User: A tyrosine on one of the target's helices lies against several side chains of my nanobody. The target is a nitroreductase family deazaflavin-dependent oxidoreductase from Streptomycetaceae.

Target sequence: MSERLQRNQLVIDEFRSAGGVVGGDFAGTPLLLLTTTGARTGEQHTMPLLYLKDGERLVVFGANGGREHHPGWYHNLLADPSALVEIGKGSFKVTAAATEGEERARLWAQQLPLTPYFADFATRAGSRIIPVVVLTRSDV

Starting nanobody: QVQLQESGGGLVQPGGSLRLSCAASGSILSFSNMGWYRQPPGKQREWVATIFNSGRTYYADSVKGRFAISRDNAKNTVYLQMNDLKPEDTAVYYCNALKGQALSWGQGTQVTVSS

The two are predicted to dock like this:
């Protein structure tokens, strides 16, 4: 297991044991766990992600630290947009949709003041457009 | 409410150095990140650098290699070491801190780089 995967697992364990509260770099950050179905394997994969609340919708960002490739969870959502979200002590199903055009621009502009280093990630990503993905609750 | 106070600004010649300090009235461990912005004369405020509780840092391209952000948790203070200063670095420098979606800002300190 890579160091990045090991760090993610520690965050997941802390999140679940502390009712969604995580310290360190996530202190004071709105955080969710996103569980997606592996596009190639069919296995479940869980990632901690910061999120932006947009009315009833949740928004996550495929920044992937500015790497030139999309994160695995985004590829998984392209293959199967159904996912599980954990926030706080609750969990629920969502349907994911990537945003484009004016909606993407609005959500990006709303997030950027909170995470200004996303501008650096966007530059380092090169030709890759960082996905801005809306999660809408689907199990009600 | 945590208050932020910048200090260390002043007049410096091109190629010189300054160290800015941002002192918080409470624990800086409660924020997800802290950072520096600057507002050049007649321009919009622009991001300079961010530091996380882990010590991880990010920089705007215009300052990479010249500026270094750091933190001292015991003193509840964040610093910006500015080296090889250029006239383009002239601005009011602001410290900020993020908790959730709430930003706290300092009052600013003037940095002037002039021959």
């Amino acid at each position: 297991m890579s160091e990045r995967l090991q760090r993610n697992q520690l965050v997941i364990d802390e999140f679940r044991s502390a009712g969604g509260v995580v310290g360190g770099d996530f202190a004071g950050t709105p955080l969710l766990l996103l569980t997606t179905t592996g596009a190639r394997t069919g296995e479940q994969h869980t990632m901690p992600l910061l999120y932006l609340k947009d009315g009833e919708r949740l928004v996550v960002f495929g920044a992937n630290g500015g790497r030139e490739h999309h994160p695995g969870w985004y590829h998984n959502l392209l293959a199967d947009p159904s996912a599980l979200v954990e926030i706080g002590k609750g969990s629920f199903k969502v349907t994911a949709a990537a945003t484009e055009g004016e909606e993407r621009a609005r959500l990006w502009a709303q997030q950027l003041p909170l995470t200004p280093y996303f501008a650096d990630f966007a530059t380092r990503a090169g030709s890759r457009i960082i996905p801005v993905v809306v999660l809408t609750r689907s199990d009600v | 409410q945590v208050q932020l106070q910048e200090s260390g600004g002043g007049l410096v010649q091109p190629g010189g150095s300054l160290r800015l300090s941002c002192a918080a009235s409470g624990s800086i461990l409660s924020f997800s990140n802290m950072g520096w912005y600057r507002q050049p004369p007649g321009k919009q405020r622009e991001w300079v650098a961010t530091i996380f509780n882990s010590g991880r840092t990010y920089y705007a391209d215009s300052v990479k290699g010249r500026f270094a952000i750091s933190r001292d948790n015991a003193k509840n203070t964040v610093y910006l070491q500015m080296n090889d200063l250029k006239p383009e670095d002239t601005a009011v420098y602001y410290c900020n801190a993020l908790k959730g979606q709430a930003l706290s800002w300092g009052q600013g300190t003037q940095v002037t780089v002039s021959s």

How do they fit together?

Advisor: Every structure and every change in binding here comes from computation, not measurement. Numbering runs sequentially along each chain, not by an antibody scheme.

That tyrosine is target Tyr117, contacted by binder Trp47, Thr50, Phe52 and Tyr58. Its helical patch also includes Leu114, Pro116, Asp120 and Phe121. The rest of the site is a target loop from Gly24 to Pro30, which meets all three CDRs, the nanobody's variable loops.

User: What does lysine in place of binder Tyr58 do?

Advisor: Tyr58, in CDR2, rests against target Tyr117 and Phe121. Predicted binding is far weaker with lysine, and the nanobody can no longer be placed reliably. A flexible, charged chain is probably a poor partner for two aromatic rings. The starting design remains the parent, the best so far, on which each step builds.

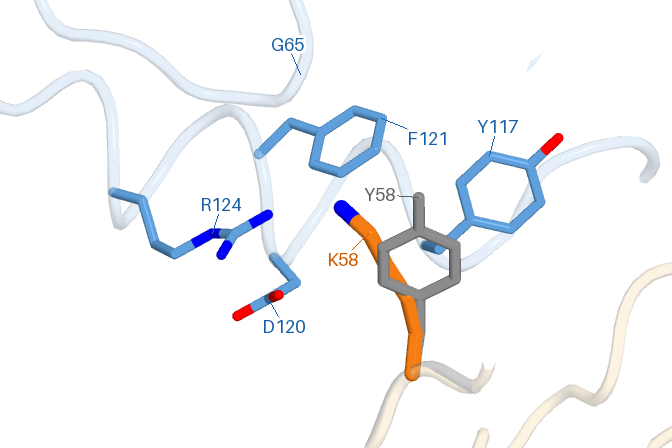
Lysine in place of binder Tyr58, overlaid on the parent's pose near target Tyr117 and Phe121, with the old side chain gray, the new one orange and target residues blue. Each close-up shows one of several predicted models, with close polar atoms joined by dashes; the text follows the consensus of the predictions, so the two can differ.

User: And phenylalanine in place of binder Ser54?

Advisor: This CDR2 serine hydrogen-bonds to target Asp25 through both its backbone and its side chain. The substitution is predicted to impair binding. The ring lies against target Gly24, but both bonds disappear, and the new packing apparently cannot repay them.

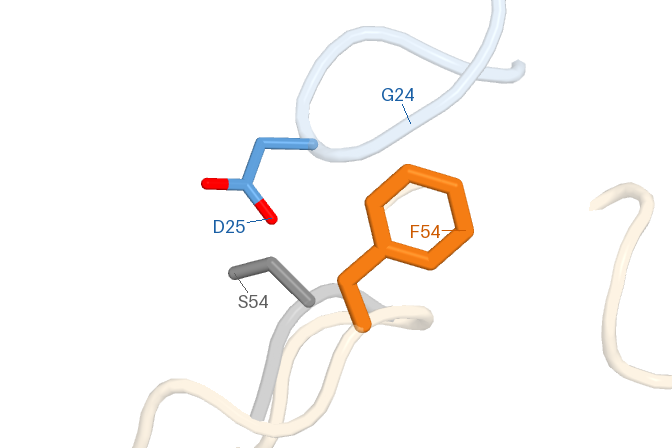
Phenylalanine in place of binder Ser54, with target Gly24 and Asp25.

User: What about isoleucine in place of binder Asn53?

Advisor: Asn53, also in CDR2, hydrogen-bonds to the backbone of target Gly24. Predicted affinity is higher, so this design becomes the parent. Isoleucine settles against target Gly24 and Asp25. Elsewhere, binder Gln101 reaches target Pro30, while binder Arg56 loses its salt bridge to Asp25. Nonpolar packing may be worth more here than a hydrogen bond that competes with water.

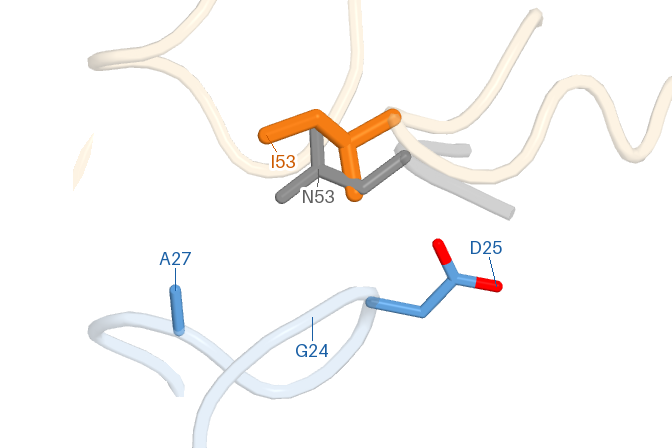
Isoleucine in place of binder Asn53, with target Gly24, Asp25 and Ala27.

User: How does arginine in place of binder Lys99 fare?

Advisor: Lys99, in CDR3, has no lasting contact with the target. The substitution is predicted to be harmless but brings no gain, so the parent stays. Arginine only grazes target Gly28, and exchanging positive side chains at the fringe probably changes little.

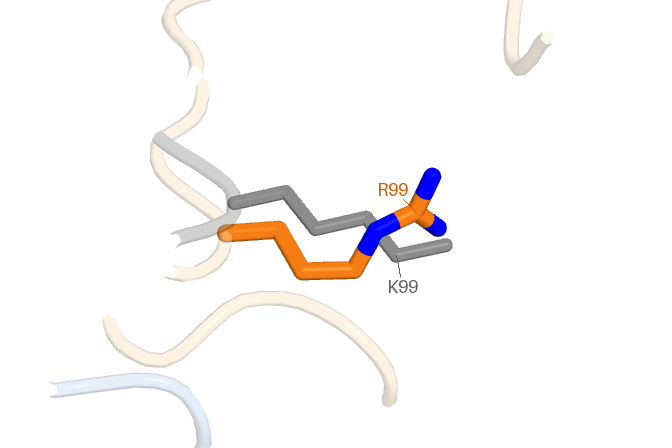
Arginine in place of binder Lys99, with no target residue near enough to draw.

User: And phenylalanine in place of binder Tyr58?

Advisor: The tyrosine still leans on target Tyr117 and Phe121. Predicted affinity is about the same, and the parent keeps tyrosine. Phenylalanine makes both contacts too, suggesting that the ring does the work and the hydroxyl is dispensable.

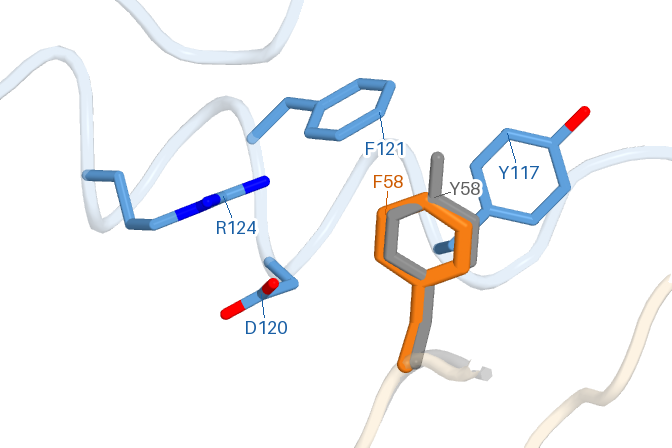
Phenylalanine in place of binder Tyr58, with target Tyr117, Asp120, Phe121 and Arg124.

User: What happens with isoleucine in place of binder Ser32?

Advisor: In the parent, this CDR1 serine just brushes target Asp25, Ala27 and Thr29. The step is predicted to diminish binding. Isoleucine presses on target Gly28 and Thr29, and binder Arg56 gains contact with Asp25. However, Asp25 loses its packing with binder Phe52 and its bond to the Ser54 backbone, and binder Trp47 parts from target Asp120. The added bulk may unsettle neighboring contacts.

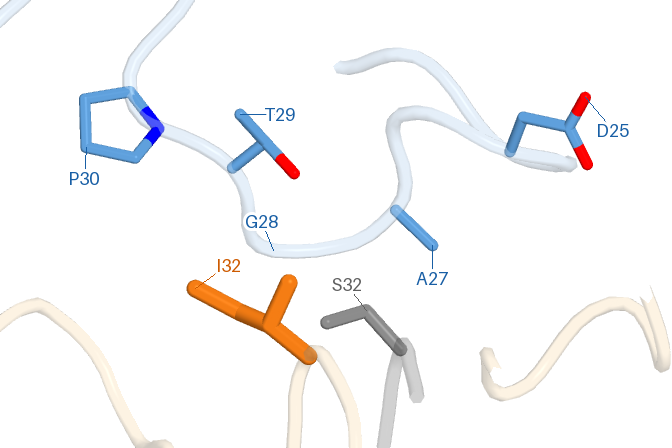
Isoleucine in place of binder Ser32, with target Asp25, Ala27, Gly28, Thr29 and Pro30.

User: What about lysine in place of binder Ile53?

Advisor: Ile53 covers target Gly24 and Asp25. Predicted binding is much weaker with lysine, which only skims those residues. Although Asp25 is negative, no salt bridge appears, so the binder seems to surrender packing for nothing. A nearby opposite charge does not guarantee a pairing.

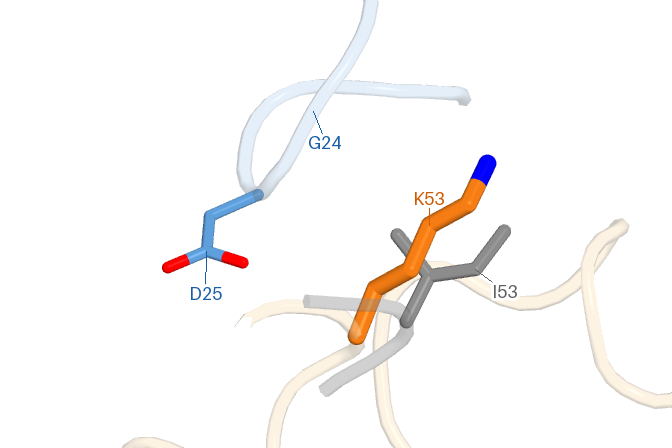
Lysine in place of binder Ile53, with target Gly24 and Asp25.

User: And arginine in place of binder Tyr58?

Advisor: This replaces the ring that meets target Tyr117 and Phe121. It is predicted to be very harmful, and no dependable bound arrangement emerges. Arginine can stack on aromatic rings in other settings, but this patch appears to prefer an uncharged ring.

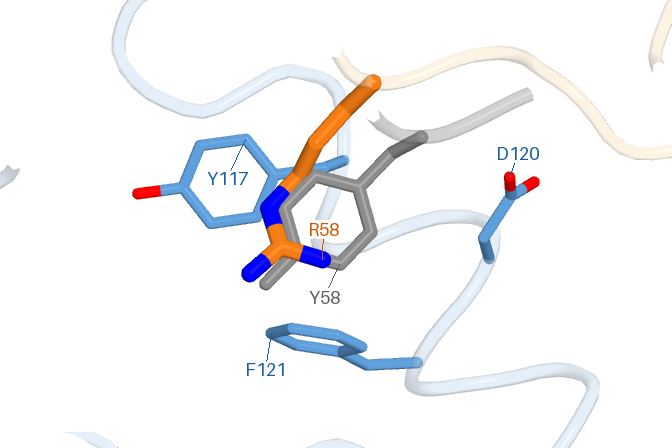
Arginine in place of binder Tyr58, with target Tyr117, Asp120 and Phe121.

User: What does leucine in place of binder Ser54 do?

Advisor: The parent's serine still holds target Asp25 by backbone and side-chain hydrogen bonds. Predicted affinity is far lower. Leucine touches target Gly24 and makes neither bond. Among other shifts, binder Arg56 regains its salt bridge to Asp25, while binder Lys64 loses its own to target Asp120. As with phenylalanine, losing the small polar partner of Asp25 is the likely cost.

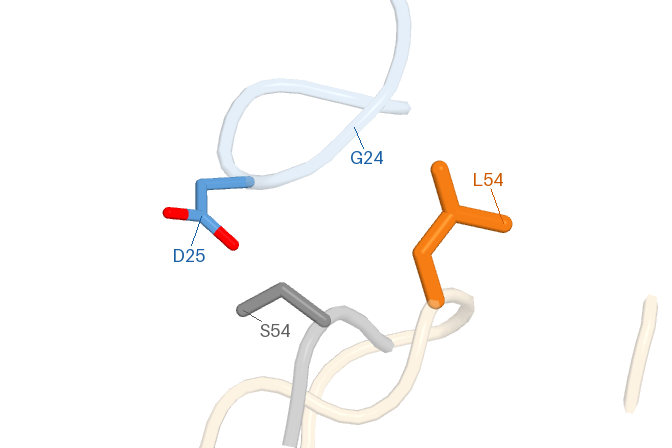
Leucine in place of binder Ser54, with target Gly24 and Asp25.

User: And proline in place of that same Ser54?

Advisor: The starting point is again a serine bonded to target Asp25. Proline is predicted to impair binding. It finds no stable contact, and the nanobody shifts: binder Asp61 now engages target Asp120 and Arg124, while binder Tyr37, Trp47 and Phe52 each lose some packing. Proline has neither a hydroxyl nor a backbone NH to donate, which plausibly explains the lost bonds.

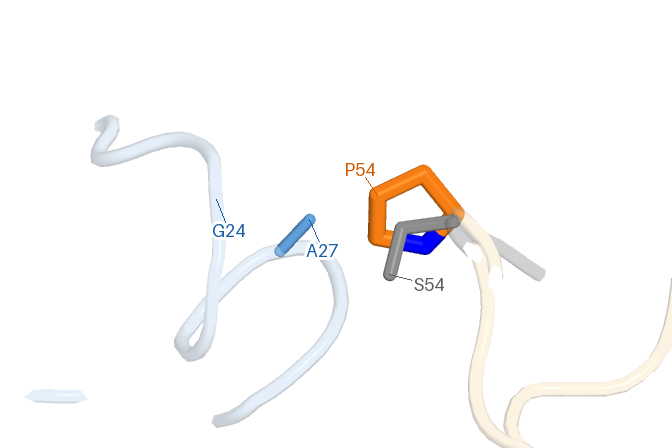
Proline in place of binder Ser54, with the parent overlaid on the new pose near target Gly24 and Ala27.

User: How about tyrosine in place of binder Phe52?

Advisor: Phe52, in CDR2, spans both parts of the site, touching target Asp25 and Tyr117. The step is predicted to diminish binding greatly. Tyrosine keeps Tyr117 and hydrogen-bonds to the backbone of target Leu114, but leaves Asp25. Binder Ser54 also loses its backbone bond to Asp25, and binder Gln101 leaves target Pro30. Accommodating the hydroxyl may compromise the fit against the loop.

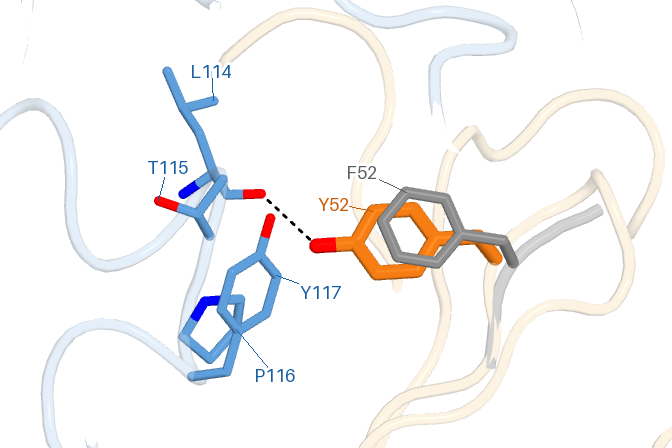
Tyrosine in place of binder Phe52, with the parent overlaid on the new pose near target Leu114, Pro116 and Tyr117.

User: And asparagine in place of binder Phe52?

Advisor: The same ring between target Asp25 and Tyr117 is exchanged. Predicted binding is far weaker, with the nanobody's placement too uncertain to assign contacts. A short polar amide probably cannot supply the nonpolar surface that Tyr117 rests on.

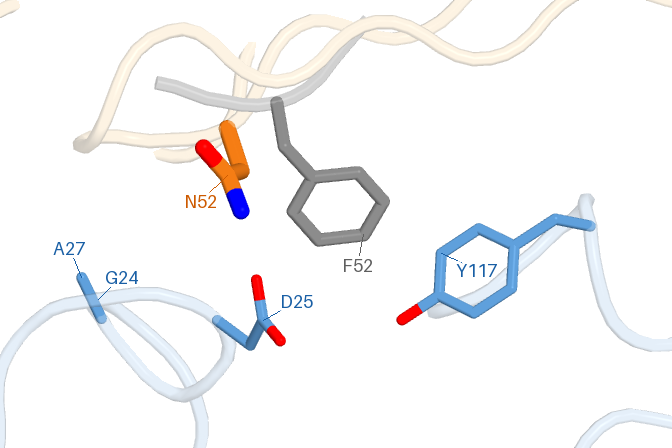
Asparagine in place of binder Phe52, with target Gly24, Asp25, Ala27 and Tyr117.

User: What about asparagine in place of binder Gly100?

Advisor: This CDR3 glycine makes only glancing contact with target Gly28 in the parent. Predicted binding is essentially unchanged, and the substitution is not carried forward. Asparagine touches Gly28 just as lightly. Binder Leu98 and Gln101 leave target Leu114, but gains elsewhere, including a salt bridge from binder Arg56 to target Asp25, may compensate.

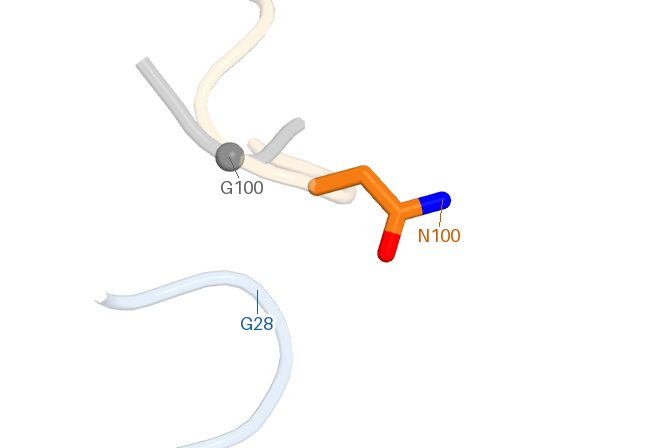
Asparagine in place of binder Gly100, with target Gly28.

User: And leucine in place of binder Phe52?

Advisor: The parent's phenylalanine sits against target Asp25 and Tyr117. Leucine is predicted to boost binding greatly, giving a new parent with both Leu52 and Ile53.

Leucine keeps both contacts. Around it, binder Asn33 gains a hydrogen bond to the backbone of target Leu114, and binder Ser32 and Ser54 meet target Gly28 and Gly24, respectively. Ser54 loses its backbone bond to Asp25, and binder Gln101 leaves target Pro30. A smaller side chain that is still hydrophobic may let the surfaces seat more closely.

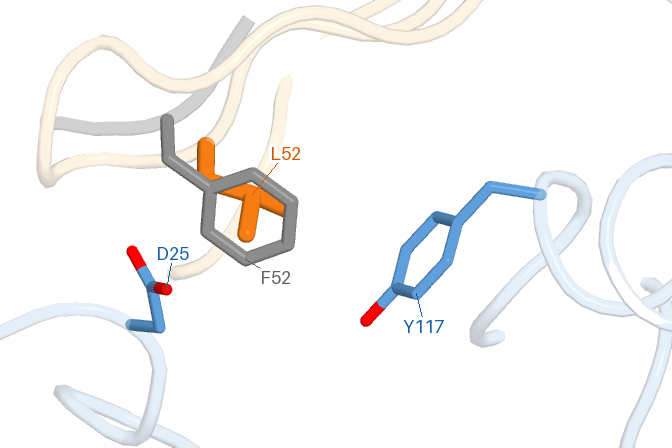
Leucine in place of binder Phe52, with target Asp25 and Tyr117.

User: What does tyrosine in place of binder Arg56 do?

Advisor: In this parent, Arg56 of CDR2 lies along target Asp25 and forms a salt bridge with it. Predicted affinity is lower with tyrosine, which makes no persistent target contact. Nearby packing also rearranges, with binder Leu52 leaving Asp25 and Ile53 meeting it. Losing the charge pair is the likeliest cause.

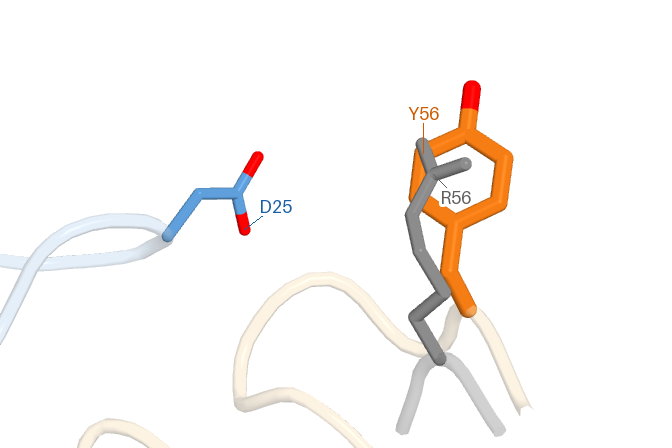
Tyrosine in place of binder Arg56, with target Asp25.

User: How about alanine in place of binder Ile53?

Advisor: Ile53 now rests on target Ala27. The substitution is predicted to be harmful. Alanine scarcely reaches target Gly24 and Ala27, although binder Gly100 gains a backbone hydrogen bond with target Gly28. A methyl group seems too short to pack well against this loop.

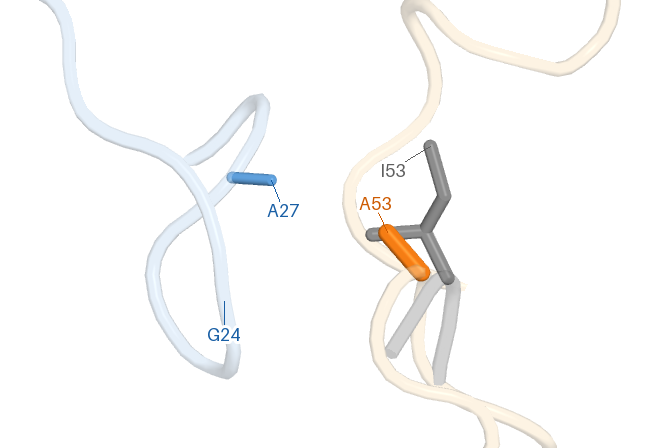
Alanine in place of binder Ile53, with target Gly24 and Ala27.

User: And asparagine in place of binder Tyr58?

Advisor: Tyr58 retains its contacts with target Tyr117 and Phe121 in this parent. Asparagine is predicted to impair binding severely, and the complex has no trustworthy geometry. Together with lysine, arginine and phenylalanine, this points to a need for the ring's broad nonpolar face.

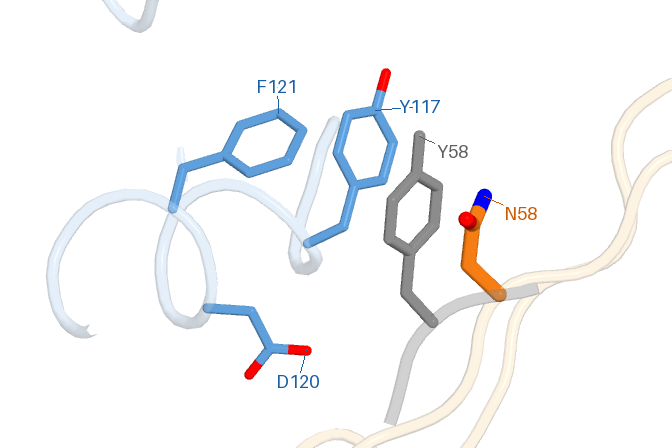
Asparagine in place of binder Tyr58, with target Tyr117, Asp120 and Phe121.

User: What about arginine in place of binder Ser54?

Advisor: Here the serine nestles against target Gly24 and Asp25 and hydrogen-bonds to the latter. Predicted binding is much weaker. Arginine touches both residues but loses the bond, and Asp25 also loses its packing with binder Leu52 and its salt bridge with binder Arg56. The long chain probably crowds the aspartate's existing partners.

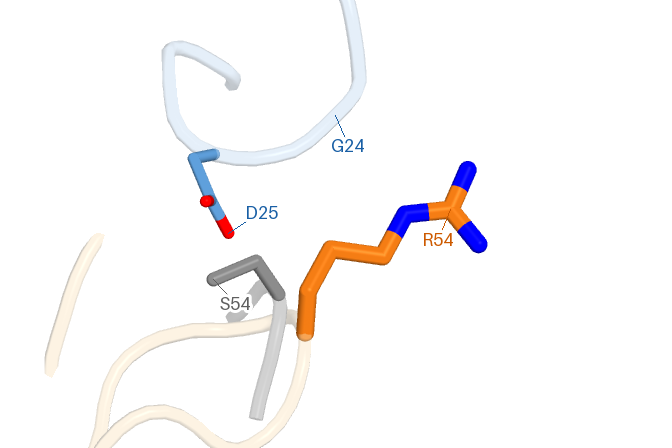
Arginine in place of binder Ser54, with target Gly24 and Asp25.

User: Which design comes out best, and what does this target want?

Advisor: The best carries leucine in place of Phe52 and isoleucine in place of Asn53. Its predicted binding is far stronger than the starting nanobody's, and its interface is modelled with confidence.

Final sequence: QVQLQESGGGLVQPGGSLRLSCAASGSILSFSNMGWYRQPPGKQREWVATILISGRTYYADSVKGRFAISRDNAKNTVYLQMNDLKPEDTAVYYCNALKGQALSWGQGTQVTVSS

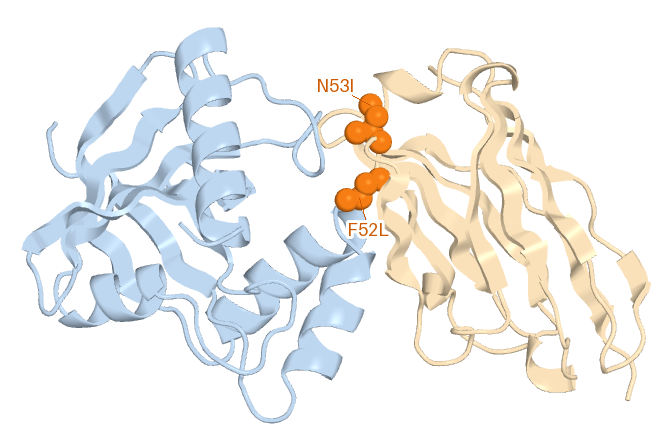
The whole final complex, with the target pale blue, the binder pale orange and the substituted side chains, Leu52 and Ile53, as orange spheres.

The predictions favor a CDR2 that joins the target's aromatic patch to the loop around Asp25. Binder position 58 needs an aromatic ring, tyrosine or phenylalanine, against target Tyr117 and Phe121. Position 52 does best with compact, hydrophobic leucine, and position 53 with a nonpolar side chain long enough to reach the loop, as isoleucine does. Target Asp25 is best served by a small hydrogen-bond donor, serine, at binder position 54 and a positive arginine at 56.

The framework supports these in the model, with binder Tyr37, Trp47 and Thr50 covering target Pro116 and Tyr117, and binder Lys64 pairing with target Asp120, though no step tests those positions. The substitutions at CDR3 positions 99 and 100 make little difference.

The predictions disfavor positive or small polar side chains at binder position 58, tyrosine or asparagine at 52, lysine or alanine at 53, bulk or proline at 54, tyrosine at 56 and isoleucine at 32.